Designing a small binder for a DUF86 domain-containing protein

How can a small helical protein grip a surface where oily side chains sit among charged ones? Burying nonpolar groups favors association, but any charge buried along with them loses its water and needs a partner. That is the problem posed by our target, a DUF86 domain-containing protein from Caldicellulosiruptor.

Target sequence: MVKKELVSEKIDRIWFSLNRLKRFQNINLEEFKKDQDVQDIVIYNLFLIIQNLIDIGNHIIADEGFETPGYYGEIPEILSKEKVVSENLASVFKKMISFRNIIVHEYSKVDLAKVYDILIYGIDDINKILDEIIKYAKL

Starting binder, 77 residues: NDLPSSEAAEAGLEDSAADRQGMKNLLAILRDRILERGSPNPEELIALLDEVENGEIDIQAAIMELAEELTEITRDQ

Predicted complex (target, then binder):
Amino acid sequence: MVKKELVSEKIDRIWFSLNRLKRFQNINLEEFKKDQDVQDIVIYNLFLIIQNLIDIGNHIIADEGFETPGYYGEIPEILSKEKVVSENLASVFKKMISFRNIIVHEYSKVDLAKVYDILIYGIDDINKILDEIIKYAKL
Amino acid sequence: NDLPSSEAAEAGLEDSAADRQGMKNLLAILRDRILERGSPNPEELIALLDEVENGEIDIQAAIMELAEELTEITRDQ
């Protein structure tokens, strides 16, 4: 009961951040590299998206009684093993977790070209991951 | 699956000293960005950071709040 409401709330937070990112998708790479405000907004909203995906994954694993992950990167592997998400989208999710860890631990070393690639080309994959989670959870 | 030692640290993120320090550093960067733009409520910002230090607010929740505040401040420019 309470867990479905929490998952739905986190999905809403992801959609908020995705919608904010969409308004910056018309920027080119040169403009992006020069605009620290846009860089910060994009990086922190990507962090919010990925962190909420991790939290959803943990909730599903705990709620279903799946094997407990030893680290964040194991969450997508477990979700794929249990057929919550496809193997291809689990691989994408795992790479996003690695990027989240760079944001948290090495913010000054974040690769702006990679951030830009995720802004322009990565959002579709995030939506696909959400669609598979929504179908699984019957929301 | 980047690094074996990094993977072990991720499993205990909230309890790991290294991960907590990383989260504190990220929070401090957010604070500085908000202050550079002129926070409308600098006392609330300071109180939030004190609550994180005292363990009264989860550090991830605080990062989420400040990231949203930064986004709104920049949008108004």

The effect of each change is inferred from computed structures, so neither contacts nor outcomes are measured. Changes are always in the binder, and each variant is compared with the parent sequence, the best design so far.

Is Ala18Tyr likely to hurt the interaction with the target?

Prediction: No, it probably stays the same. Alanine in the binder's second helix only grazes target His105, whereas tyrosine rests against it and the binder shifts. The added contact brings no clear gain, so the parent stays.

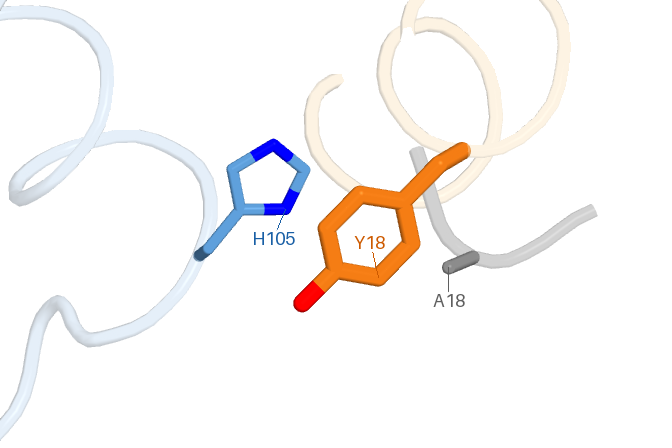
Ala18Tyr beside target His105, with the old side chain gray, the new one orange and target residues blue. Throughout, dashed lines are the polar contacts of just the one model drawn; the text goes by what most predictions agree on, which may be fewer bonds.

Do Met23Phe, Leu26Phe and Gln60His make this a weaker binder?

Prediction: Yes, weaker. Phe23 adds contact with target Arg100, and Phe26 trades target Val104 for Phe47. In the fourth helix, His60 loses glutamine's hydrogen bond to target Gln51. Either that loss or the bulkier rings could be responsible.

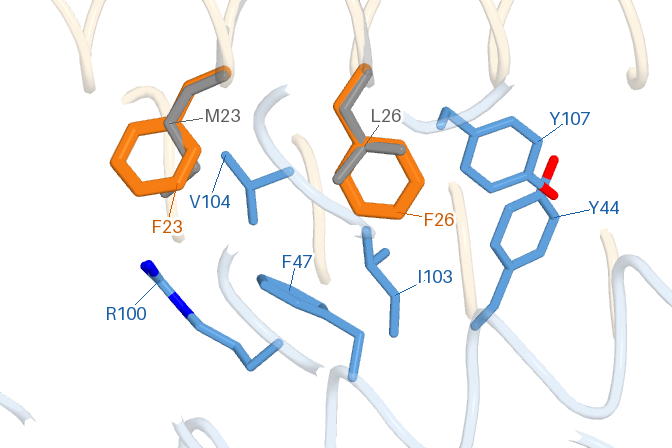
Leu26Phe and Met23Phe among target Tyr44, Phe47, Arg100, Ile103, Val104 and Tyr107.

Is binding preserved with Leu26Ile, Arg37Asn and Glu68Asp?

Prediction: No, it is reduced, and the binder cannot be placed reliably. In the parent, Leu26 nestles among target Tyr44, Ile103, Val104 and Tyr107, Arg37 pairs with target Asp37, and Glu68 makes little contact. Altered branching at 26 and the missing charge at 37 are both suspects.

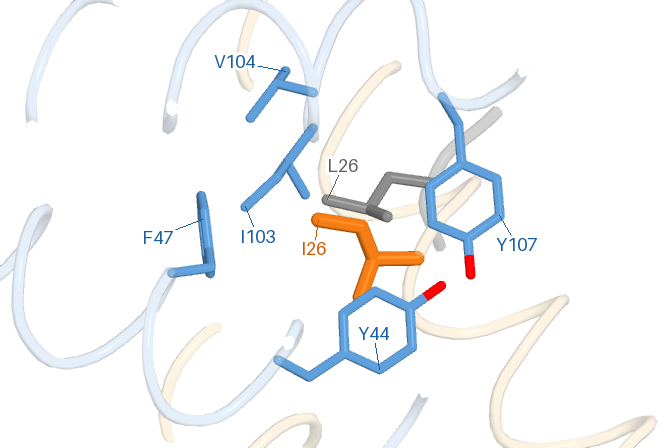
Leu26Ile with target Tyr44, Phe47, Ile103, Val104 and Tyr107.

Would Ala18Thr, Gly22Tyr and Ala67Val hurt the interaction?

Prediction: Yes, they likely do. Thr18 remains marginal and Tyr22 reaches target Ile103 and Val104, but Val67 keeps only Tyr44 of alanine's two target partners, losing Leu48. Binder Leu26 and Ile63 also lose contacts, suggesting that added bulk displaces the helices.

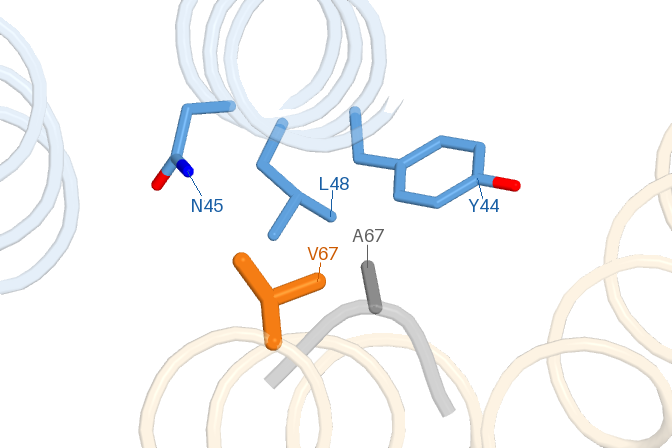
Ala67Val near target Tyr44, Asn45 and Leu48.

Does the Leu26Gln and Leu30Ile variant bind more weakly?

Prediction: Yes, more weakly. Ile30 touches target Tyr44 as leucine does. Gln26 hydrogen bonds to target Tyr44 and the Ile103 backbone but gives up packing against Ile103 and Tyr107. Those bonds may not repay the cost of drawing an amide out of water.

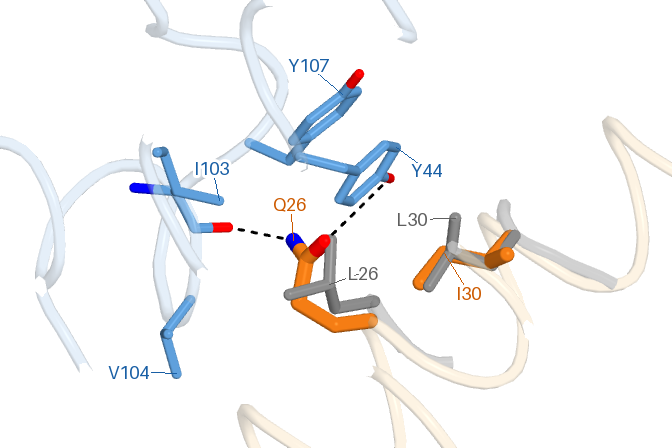
Leu26Gln and Leu30Ile with target Tyr44, Ile103, Val104 and Tyr107.

Is binding preserved with Asp19Ser, Gln60Val and Ile63Lys?

Prediction: No, it falls sharply, and no dependable arrangement emerges. The parent's Asp19 only brushes the target, but Gln60 hydrogen bonds to target Gln51 and Ile63 lies against target Phe47. Valine cannot make that bond, and lysine brings charge to an oily spot; either could contribute.

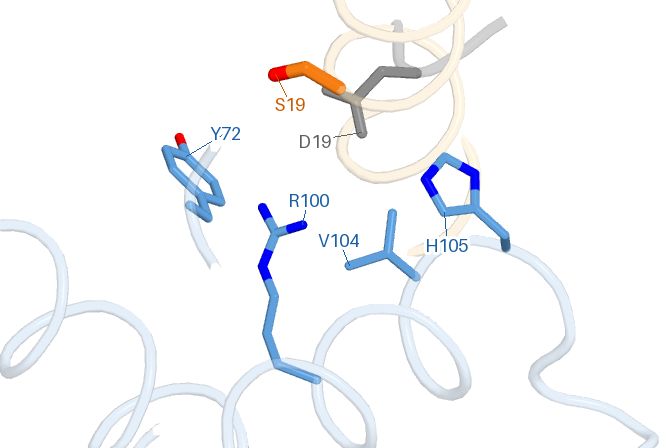
Asp19Ser, laid onto the parent's pose, near target Tyr72, Arg100, Val104 and His105.

Are Arg37Asn, Ile63Trp and Thr74Arg likely to hurt the interaction?

Prediction: Yes, severely, and the binder's position becomes uncertain. The changes remove the charge that pairs with target Asp37, put a large ring where isoleucine meets target Phe47, and lengthen a residue lying against target Asp37 and Ile41. Their effects cannot be separated.

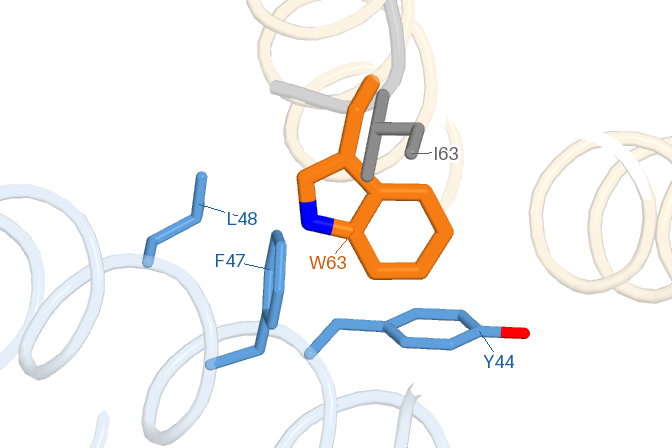
Ile63Trp with target Tyr44, Phe47 and Leu48.

Does Ala11Phe make this a weaker binder?

Prediction: Not weaker, just equivalent. Alanine in the first helix has no lasting target contact, and phenylalanine merely skims target Asn101, presumably burying too little to matter. The starting sequence remains the parent.

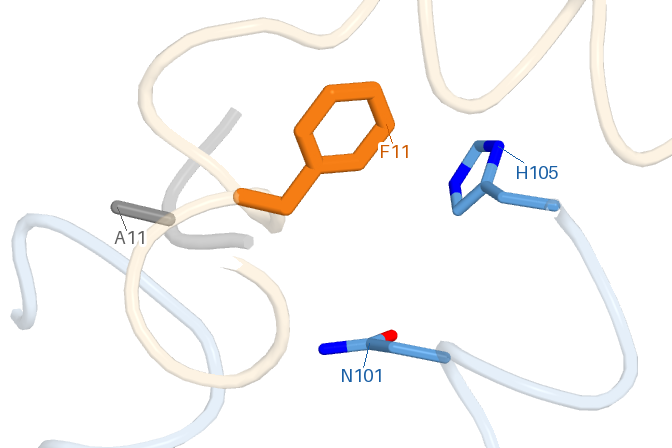
Ala11Phe near target Asn101 and His105, with the old binder laid onto the new pose.

Is binding preserved with Ile63Phe and Ala67Phe?

Prediction: No, it is reduced. Phe63 still meets target Phe47, but Phe67 loses target Tyr44 and keeps only Leu48. The binder shifts, gaining contacts elsewhere that fail to compensate. Two rings a helical turn apart may be too much for this patch.

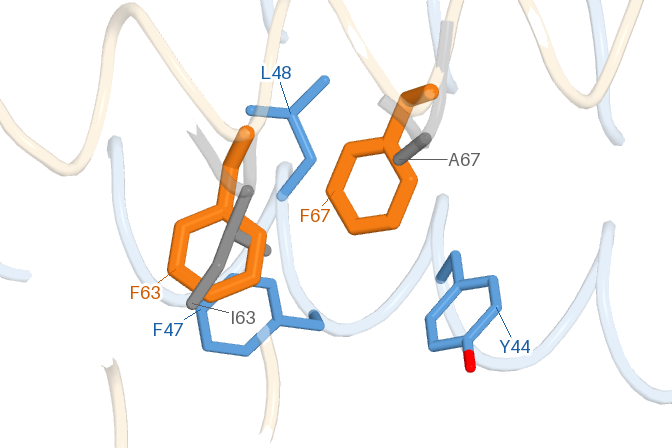
Ala67Phe and Ile63Phe against target Tyr44, Phe47 and Leu48.

Would Ala67Leu and Glu72Pro hurt the interaction?

Prediction: Yes, they likely do, leaving no trustworthy placement. Leucine may crowd the spot where alanine meets target Tyr44 and Leu48. Proline removes the binder's salt bridge to target Arg20 and also tends to break helices.

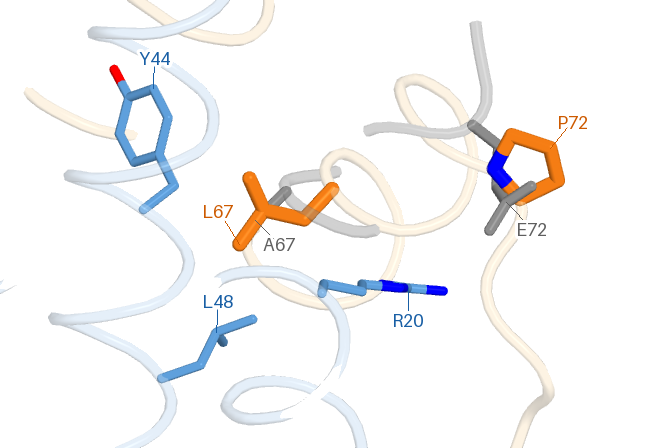
Ala67Leu and Glu72Pro, laid onto the parent's pose, near target Arg20, Tyr44 and Leu48.

Do Ala11Leu and Arg33His make this a weaker binder?

Prediction: Not weaker; stronger, in fact. Leu11, like alanine, has no lasting target contact. At 33, a salt bridge to target Asp40 gives way to hydrogen bonds with Asp40 and Tyr44 and packing against Tyr107. The binder shifts, and its Asp19 hydrogen bonds to target Tyr72. Both changes enter the parent sequence.

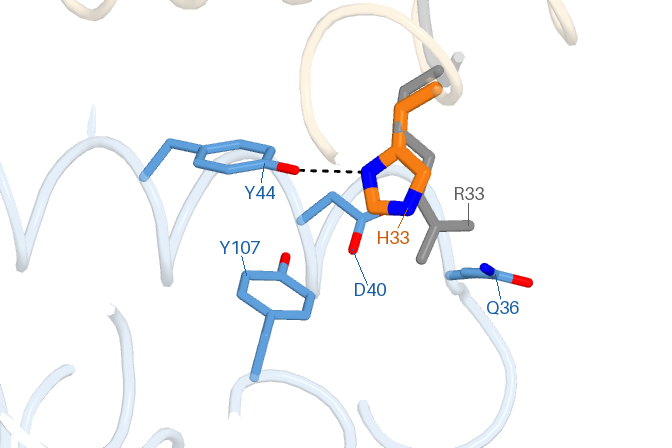
Arg33His among target Gln36, Asp40, Tyr44 and Tyr107.

Is binding preserved with Asp19Tyr and His33Arg?

Prediction: No, it is greatly reduced, and the complex cannot be modelled with confidence. Tyrosine removes the carboxylate that links the parent to target Tyr72 and Arg100, while arginine replaces the ring that links it to target Asp40 and Tyr44.

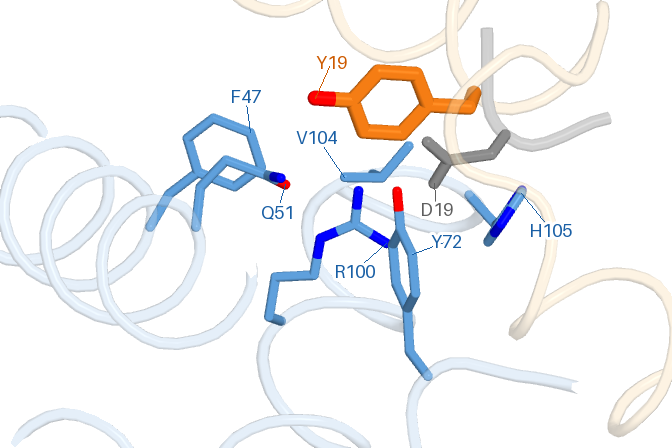
Asp19Tyr with target Phe47, Gln51, Tyr72, Arg100, Val104 and His105.

Is His33Arg alone likely to hurt the interaction?

Prediction: Yes, it likely does. Arginine bridges to target Asp40 but loses Tyr44 and Tyr107, and binder Asp19 lets go of target Tyr72. Histidine therefore seems to help this parent, perhaps by joining acidic and aromatic neighbors. The steeper fall in the previous variant suggests that Asp19Tyr carries its own cost.

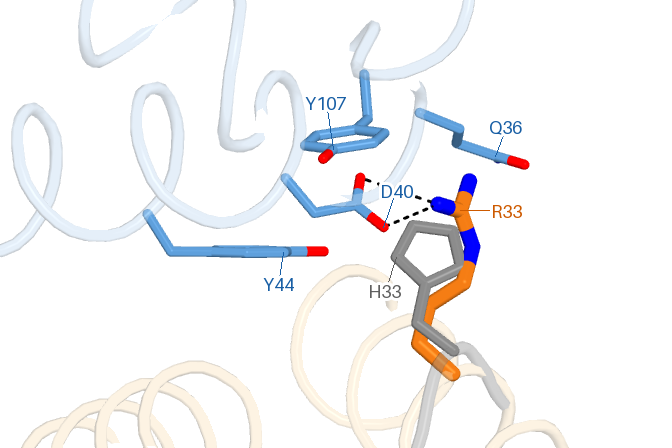
His33Arg among target Gln36, Asp40, Tyr44 and Tyr107.

Does Thr71Asp make this a weaker binder?

Prediction: Not weaker, just equivalent. Threonine rests against target Arg20, whereas aspartate forms salt bridges with target Arg20 and Arg23. The binder shifts, however, losing hydrogen bonds to target Tyr72 and Tyr44, which may cancel the gain. The parent is kept.

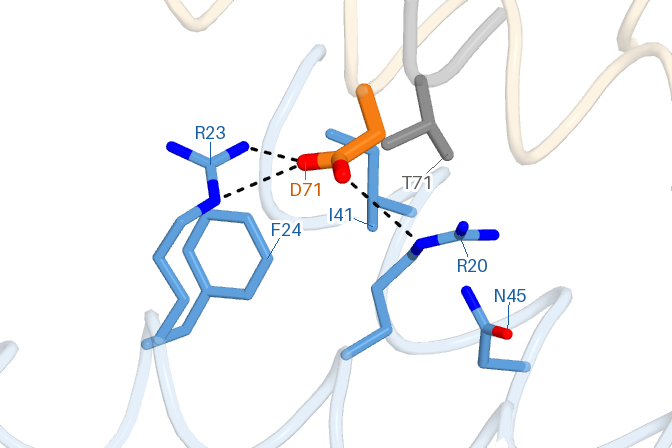
Thr71Asp near target Arg20, Arg23, Phe24, Ile41 and Asn45.

Is binding preserved with Ser6Arg and Thr71Asn?

Prediction: Yes, essentially preserved. Arg6 pairs with target Glu106 where serine has no partner, and Asn71 adds hydrogen bonds to target Arg20 and Asn45. Binder Asp19 again loses target Tyr72, so this looks like another even trade, and neither change is retained.

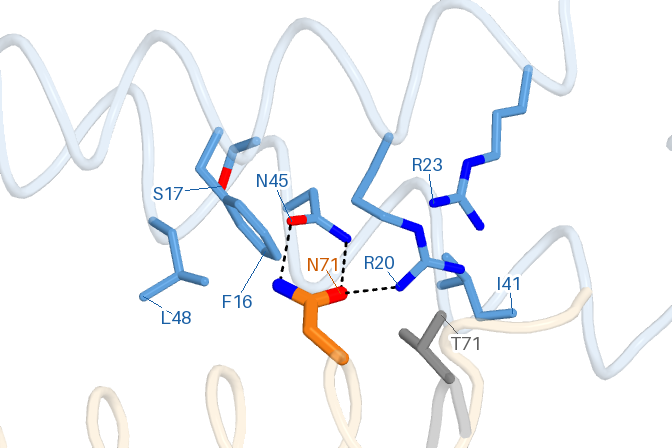
Thr71Asn with target Phe16, Ser17, Arg20, Arg23, Ile41, Asn45 and Leu48.

Would Ala9Leu hurt the interaction?

Prediction: No, it probably stays the same. Leucine reaches target His105 and Glu106, which alanine does not, but hydrogen bonds to target Tyr72 and Asp40 disappear elsewhere. The parent is unchanged.

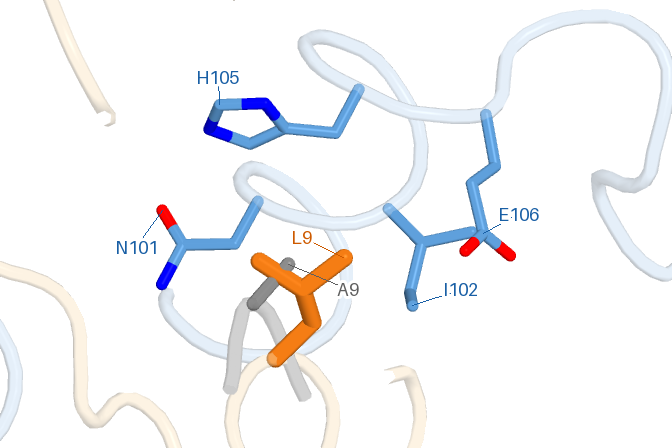
Ala9Leu near target Asn101, Ile102, His105 and Glu106.

Do Glu10Ala, Met64Leu and Thr74Gly make this a weaker binder?

Prediction: Yes, weaker. Ala10 gains a backbone hydrogen bond with target Ser98, but Leu64 keeps only target Leu48, losing methionine's contact with Arg13, and Gly74 loses target Asp37. Thinner packing, or glycine loosening the fourth helix, could explain the decline.

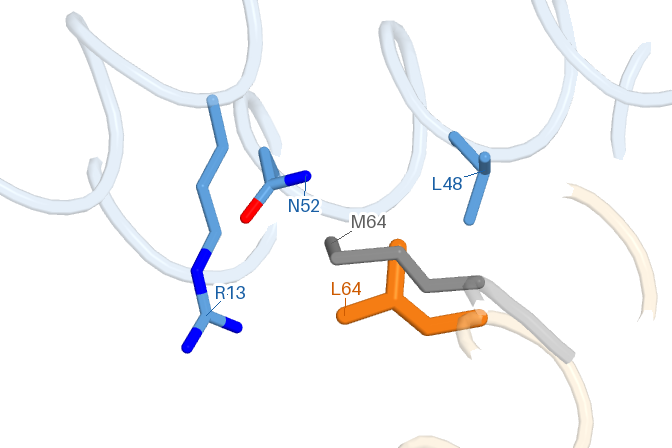
Met64Leu with target Arg13, Leu48 and Asn52.

Is binding preserved with Leu13Tyr, Glu14Leu and Ile29Arg?

Prediction: Preserved and improved. Binder loop positions 13 and 14 have no lasting target contact in the parent. Now Tyr13 lies against target Tyr71, while Leu14 meets target Pro69, Tyr71 and Tyr72 and makes a backbone hydrogen bond with Gly70. Arg29 keeps isoleucine's contact with target Tyr107, and binder His33 moves from the target's tyrosines toward Asp37. Covering the ring-rich target loop is a plausible source of the gain, though no change is isolated. All three enter the parent sequence.

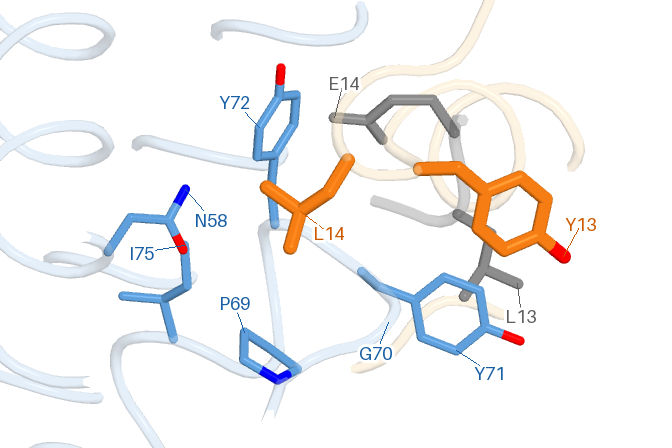
Glu14Leu and Leu13Tyr near target Asn58, Pro69, Gly70, Tyr71, Tyr72 and Ile75, with the old binder laid onto the new pose.

Is His33Arg likely to hurt the interaction in this parent?

Prediction: No, it should actually help. Histidine here hydrogen bonds to target Asp37 and Asp40, and arginine forms salt bridges with both. Earlier, arginine reached only Asp40 and cost contacts with two tyrosines; now that position 33 faces two acids, a positive charge appears the better match. The change is kept.

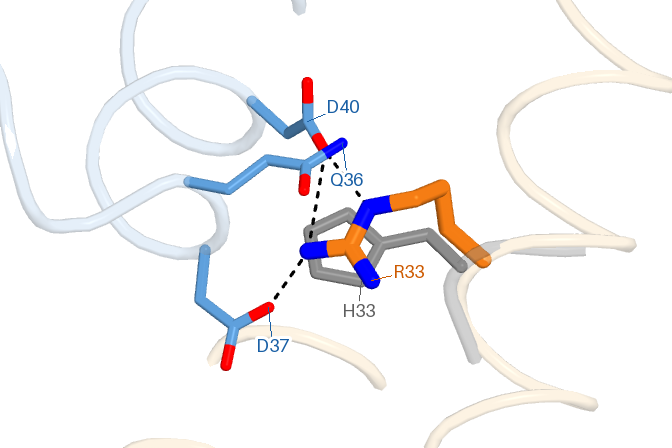
His33Arg with target Gln36, Asp37 and Asp40.

This variant is the best overall, with a confidently modelled interface and much stronger predicted binding than the start. Its net changes are Ala11Leu, Leu13Tyr, Glu14Leu and Ile29Arg.

Final binder: NDLPSSEAAELGYLDSAADRQGMKNLLARLRDRILERGSPNPEELIALLDEVENGEIDIQAAIMELAEELTEITRDQ

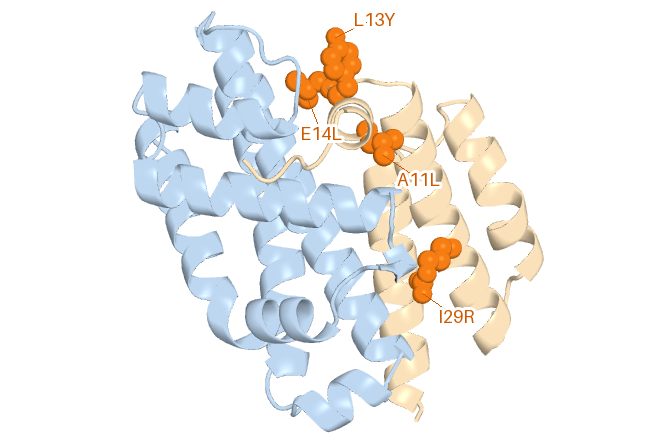
The final complex, target pale blue and binder pale orange, with side chains that differ from the start as orange spheres.

What, then, does this target want? The predictions favor a nonpolar center of moderate size: binder Met23, Leu26, Leu30, Ile63 and Met64 over the patch formed by target Tyr44, Phe47, Leu48, Ile103 and Tyr107, with a small alanine at 67. Around it they favor matched polar groups, with binder Arg29, Arg33 and Arg37 facing target Asp37 and Asp40, Asp19 facing target Tyr72 and Arg100, and Gln60 beside target Gln51. The best design also covers the target's Pro69 to Tyr71 loop with an aromatic ring at 13 and a leucine at 14.

The predictions discourage replacing Leu26 or Ile63, enlarging Ala67, dropping the charges at 19 or 37, and putting proline or glycine in the fourth helix, though each was tried only alongside other changes. Extra contacts at 6, 9, 18 or 71 bring no clear predicted gain. At 33, the preferred side chain depends on where the binder sits: histidine between an acid and the tyrosines, arginine between two acids.